The starting design is a 94-residue minibinder that rests one helix across the strands and loops of its target, a DUF6194 domain-containing protein from Micromonospora.

Target sequence: MTPSPPPVPAAPIPTEAELARRILALPGVTQVWADAASGAPRASWGERFFFVGPDRRRPFATIVAHDTPGFDEDSRLDRPDVHRLNVELGRAEFQRRFGYPPARFPDHRAGIDFTRQDEVLPHPVYGLHGWACVLRPGGGLLPEVDRLLAHAHARAVDRHRRAGGRPGPDGGGNLSAPGR

Starting binder: GLSKEVQKFVDEVKRLKKTDPKMFKAILKNVLSVAEEMKKMNEKEQKKAAKNAREFLQEKYSPPAPGLLQKIDDPDEDLQLFKELEAIALEEAQ

The predicted pose of the binder on its target:
């Protein structure tokens, strides 16, 4: 009896932890991994927020793996092994990518299947504010994910510098104060 | 009296009632949960919980609500913030 050839292994899908490591490798990035101690309600435990520097007020990227009922549920994240990477693009990059500004996202919302995986979509809740997302990005999409993250990170670095700050400890390098 | 920063935060939450009612409800649900947990805490613990809960609200809900991005450095102001937000949540439940 001759055994069948083994199936070709599926291309790897990065885990949440692997995506988090990619984001944390960017200069100056810190993470809040939400739990009771970080001030998160139980329904938000496990959410990951990424910032430039120690200030928790405005993330440039997040990773979530569960719905927030009544608020953020159109991606149907309450499924095994489904996570969503969320990235702040801002107005210009959002418009370049989707063909309309964030302010017009509500006009296009009904035509979007927010459960689609491995595709850059407007964020179902924050698309109006220039956020995009990707469910379960596959290895083939990682170069595009890296470009989105680099863009969002650069915006966050600029915000941090305008506030007179520096990248946090994990980012390494010493940055000069702008313009003076 | 409320500091300018606390008042701006509160005003932003009130604005959401009309502009983003889903977010308004999500924030108030969180506030009520925090208020219940604070009943079990001493004052030092309450100040820490209020600071952490404010930071969570800022990190999760600020993209559509930039008025939440106030710099609040006084733990007494964080407690007063949550007292005001709880009052809003209780009015909405009536």

Binder helix 3 supplies most of the interface, running from target A37 and S38, past F49, to Y126 and W131. Helix 2 leans on target P41 and F71, and a binder loop lies beside target R57. All structures and binding effects described here are computed predictions, not measurements. Each design is compared with the current lead, initially this starting sequence.

## F56T/L69Q

Binder F56 nestles among target G39, A40, P41, S44 and F49, while binder L69 touches target R57 and hydrogen-bonds to it through the backbone. Does F56T/L69Q favour binding or disfavour it? The prediction strongly disfavours it.

Q69 keeps the leucine's contacts, but T56 only grazes target P41 and S44, and binder K60 loses its hydrogen bond to S44. Removing the aromatic ring is the likelier cause, though the swaps are not separated.

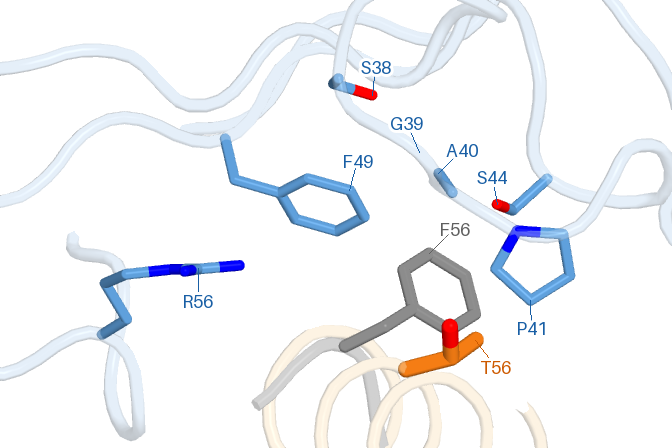
F56T near target P41, S44 and F49, with the old side chain gray, the new one orange and target residues blue. Dashes in these pictures mark polar contacts in a single prediction; only those that persist from model to model count as bonds in the text.

## F56L/P64I

Leucine replaces the same ring, and isoleucine replaces binder P64, which rests on target Y126 and H129. Can F56L/P64I out-bind the current lead? No, it is predicted to fall far short.

No reliable bound arrangement emerges, so contacts cannot explain the loss. Hydrophobicity alone may be insufficient at position 56, but P64I could also be responsible.

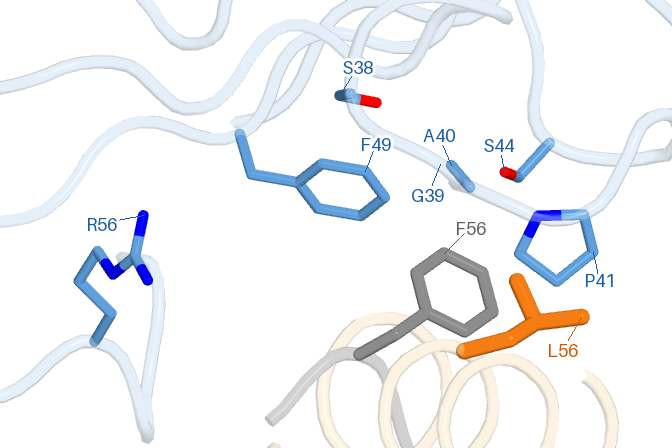
F56L with target P41, S44 and F49.

## E59P

Binder E59 lies against target F49 and F51 and forms a salt bridge with R56. Would the binder bind better or worse after E59P? Much worse, by prediction.

The variant cannot be placed on the target with confidence. Proline lacks the backbone NH that helical hydrogen bonding needs, so it probably distorts helix 3 in the middle of the interface.

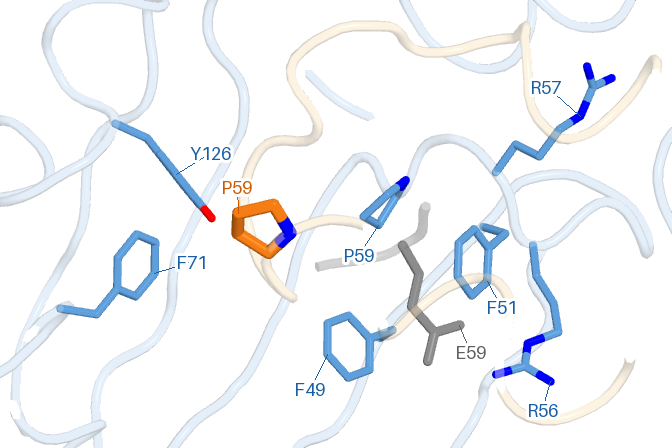
E59P laid onto the earlier design's pose, near target F49, F51 and R56.

## L69E

In the binder's loop, L69 sits against target R57. Is the interaction likely to be reinforced by L69E? No, predicted binding stays about as it is.

E69 retains the backbone hydrogen bond to R57 and adds a salt bridge to target R58, while binder P63 trades target Y126 for P59. The new charge pair may only repay the cost of shedding water.

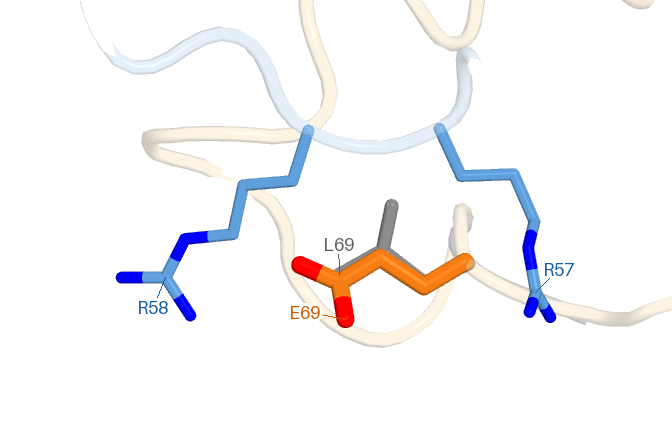
L69E beside target R57 and R58.

## K22L/Q58R

Binder K22, on helix 2, scarcely reaches target G70 and F71; Q58, on helix 3, leans on target R57. Is K22L/Q58R a gain or a loss for binding? A predicted loss, so the starting design remains the current lead.

L22 stays peripheral. Binder R58 still touches target R57 and gains a hydrogen bond to the backbone of target R56. Positive charge beside these arginines may outweigh that bond, although neither swap is tested alone.

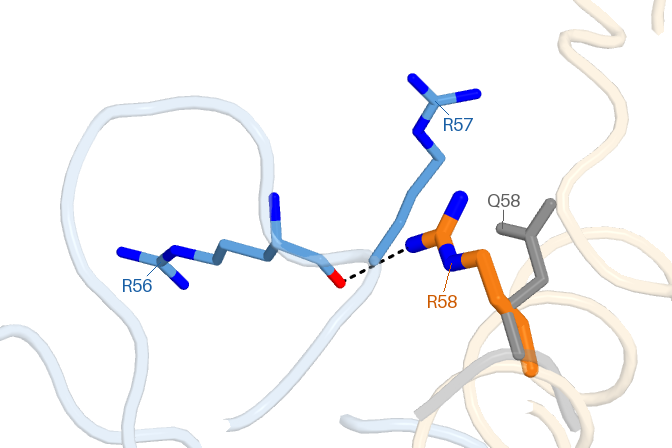
Q58R next to target R56 and R57.

## E59Q

Glutamine keeps the shape of binder E59, which covers target F49 and F51, but removes the charge that pairs with target R56. If only improvements are worth keeping, does E59Q qualify? It qualifies: predicted binding goes up, and this becomes the current lead.

Q59 still contacts both rings and exchanges the salt bridge for a hydrogen bond to R56's backbone. A neutral amide is probably easier to bury against aromatic rings than a carboxylate.

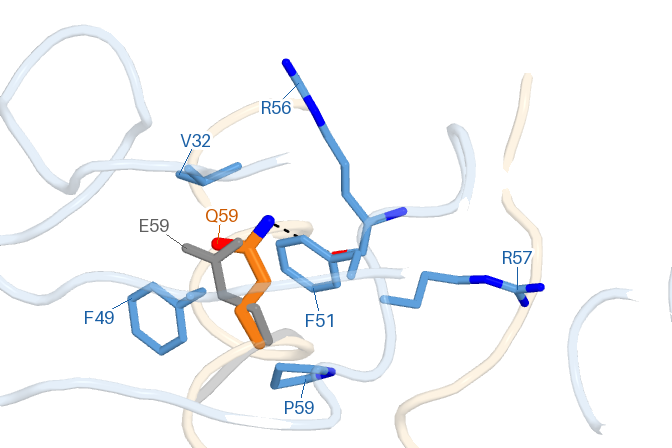
E59Q with target F49, F51 and R56.

## F56Y/P64G

Binder F56 occupies the patch around target P41, S44 and F49, and binder P64 meets target Y126 and H129. Does F56Y/P64G favour binding or disfavour it? It is predicted to favour it, and both swaps join E59Q in the current lead.

Y56 preserves most of the ring's packing and adds hydrogen bonds to target S44 and E47, while binder K60 gives up its bond to S44. G64 hardly touches the target. The tyrosine hydroxyl plausibly explains the gain, but glycine's flexibility could contribute too.

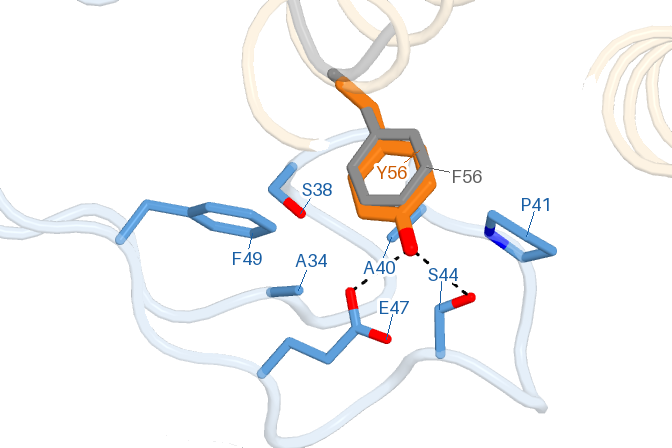
F56Y among target P41, S44, E47 and F49.

## L69Y

Binder L69 now touches both target R57 and R58. Can the L69Y variant out-bind the current lead? No, it ties in the prediction, and leucine stays.

Y69 lies against both arginines and hydrogen-bonds to target D55, but the backbone bond to R57 disappears. The exchange appears roughly even.

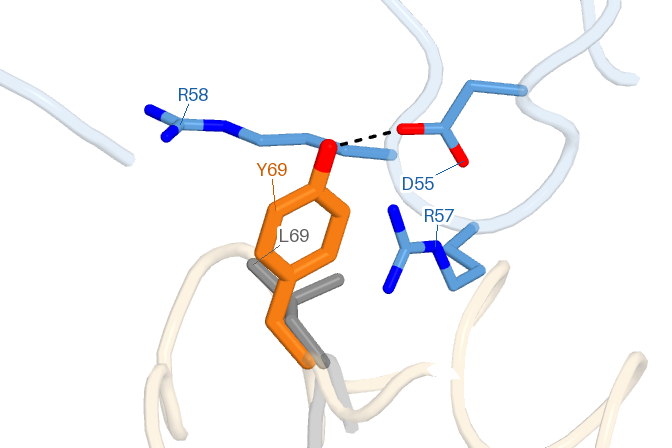
L69Y beside target D55, R57 and R58.

## K60W/G64Y

Binder K60 forms a salt bridge with target E47, rests on F49, and hydrogen-bonds to T68 and, through its backbone, Y126. Binder G64 only brushes target Y126 and H129. Would binding be better or worse after K60W/G64Y? It is expected to be far worse.

There is no dependable pose to inspect. Tryptophan cannot replace lysine's charge, and either new ring might crowd the interface, so the blame cannot be assigned to one swap.

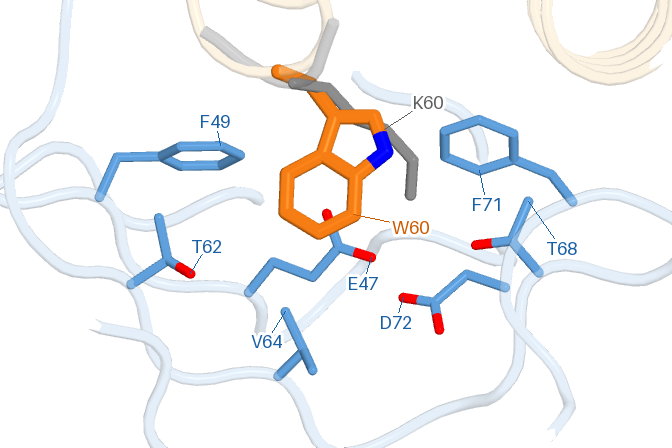
K60W with target E47, F49, T68 and F71.

## E55D/K71R

In the current lead, binder E55 makes only glancing contact with target R56, and binder K71 touches target R57. Is E55D/K71R likely to reinforce the interaction? No, the modelled binding is essentially unchanged.

The shorter D55 has no consistent partner, and R71 puts its positive charge near R57. Both positions seem to contribute little.

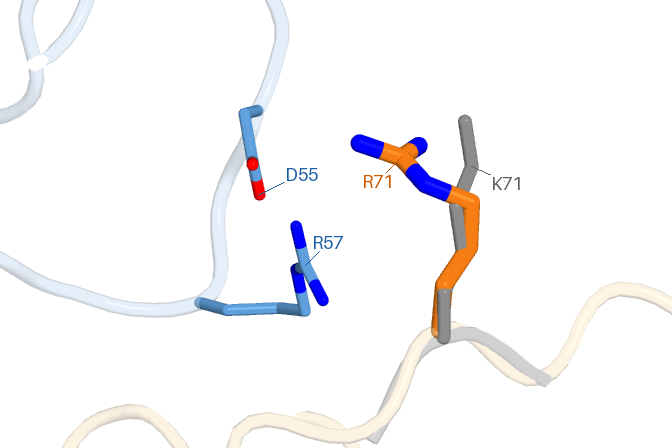
K71R near target D55 and R57.

## S62N

Binder S62 hydrogen-bonds to the backbone of target R57. Should we count S62N as a gain or a loss? Seemingly neither; the prediction is a wash.

N62 drops that bond and settles against target R58. Binder K60 also loses contact with target F49, as does binder K71 with target R57. The new packing may offset these losses, or they may matter little.

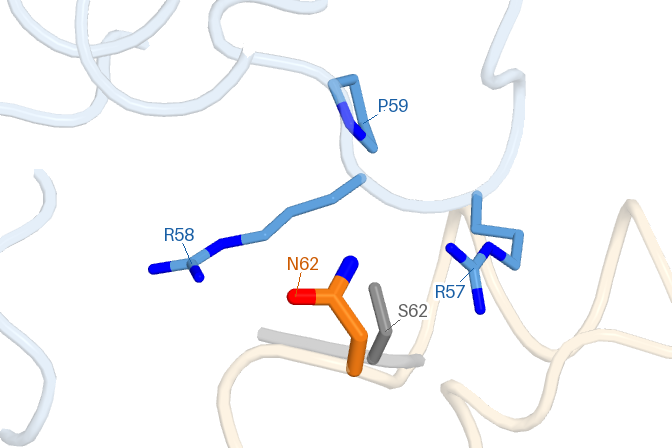
S62N alongside target R57, R58 and P59.

## E55S/Q59M

Binder E55 skims target R56, while binder Q59 bonds to that arginine's backbone and covers target F49 and F51. Does E55S/Q59M qualify as an improvement? It doesn't; computed binding is flat.

S55 remains marginal. M59 loses the hydrogen bond, keeps both rings and reaches target V32. Extra hydrophobic contact may compensate, which fits a preference for an uncharged, helix-compatible residue here.

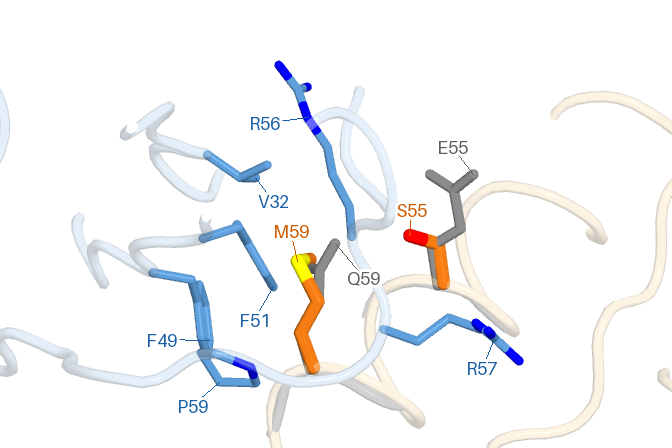
Q59M and E55S with target V32, F49, F51 and R56.

## S62W

Tryptophan replaces the small binder serine that bonds to target R57's backbone. Does S62W favour binding or disfavour it? Neither, the prediction suggests.

W62 spreads over target R58, P59, E88 and W131, but the hydrogen bond goes, along with binder K60's contact with target F49. As with asparagine, gains and losses may cancel: touching more of the target need not help.

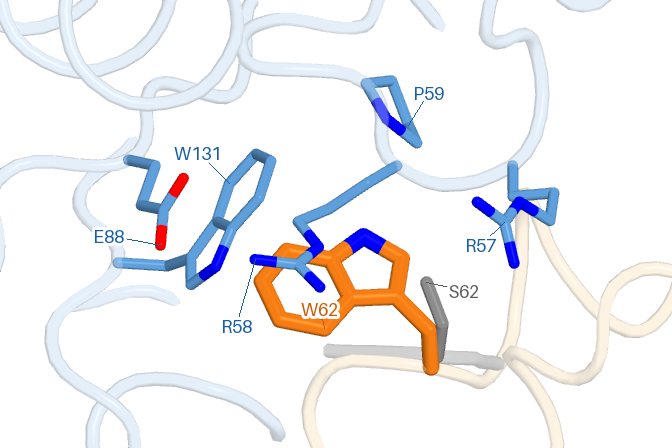
S62W among target R58, P59, E88 and W131.

## P63M

Binder P63 sits against target Y126 and W131. Can P63M out-bind the current lead? No, the two are predicted to tie.

M63 keeps both aromatic neighbours, adds target P59 and makes a backbone hydrogen bond to target H129. The contacts do not explain why this brings no benefit.

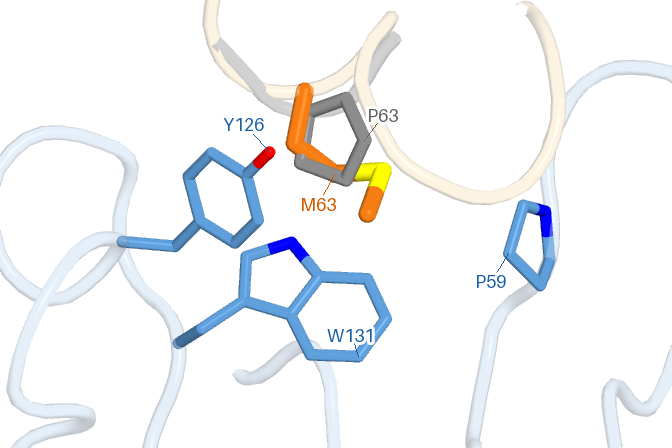
P63M with target P59, Y126 and W131.

## K22L/A53M

Binder K22 lies at the fringe of target G70 and F71, and binder A53 just reaches target G39. Would the binder do better or worse with K22L/A53M? Neither; predicted binding is similar.

L22 remains on the fringe and M53 merely grazes target P41, so the added hydrophobic surface probably goes unused. This also points toward Q58R as the liability in K22L/Q58R, though the backgrounds differ.

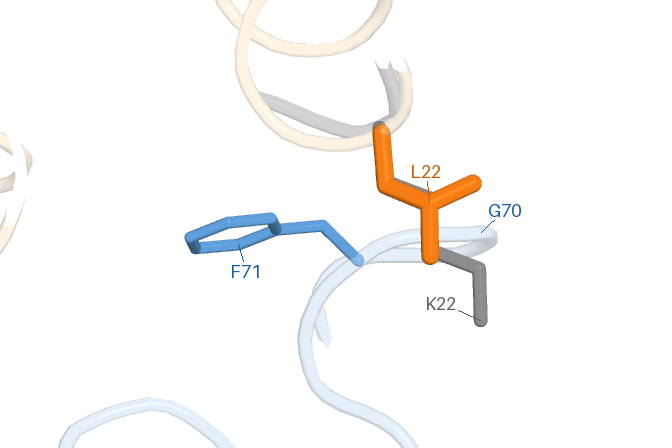
K22L near target G70 and F71.

## What this target wants

The best design in the series carries F56Y/E59Q/P64G. It is predicted to bind far better than the start, with a confidently modelled interface.

Its sequence: GLSKEVQKFVDEVKRLKKTDPKMFKAILKNVLSVAEEMKKMNEKEQKKAAKNAREYLQQKYSPGAPGLLQKIDDPDEDLQLFKELEAIALEEAQ

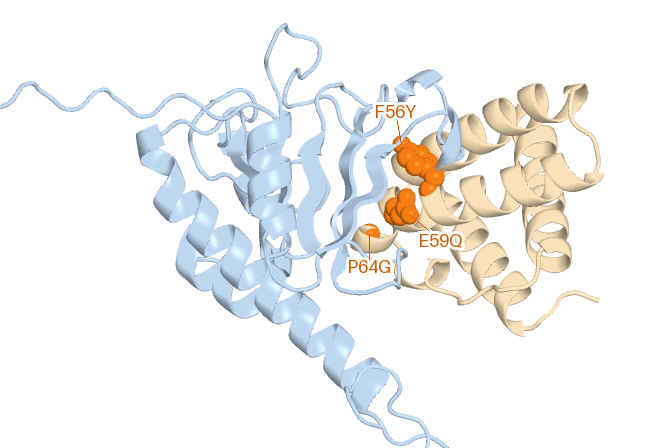
The whole final complex, with the target pale blue, the binder pale orange and side chains that differ from the start as orange spheres.

The predictions favour an interface built on binder positions 56, 59 and 60. Position 56 suits an aromatic ring against target P41 and F49, with tyrosine also bonding to S44 and E47. Position 59 suits an uncharged side chain, glutamine or apparently methionine, over target F49 and F51. Lysine at 60 complements target E47 and T68. The best design has glycine at 64, though the effects of swaps at 56, 60 and 64 are never isolated.

Around this core, binder M23, A26 and Y61 cover target F71, but go untested. Positions 62, 63 and 69 tolerate the single swaps tried without rewarding their new contacts, and paired swaps suggest similar latitude at 22, 53, 55 and 71.

The predictions argue against proline at 59 and, less directly, against losing the ring at 56, adding bulky rings at 60 and 64 together, or placing positive charge at binder position 58 beside the target's arginine-rich loop.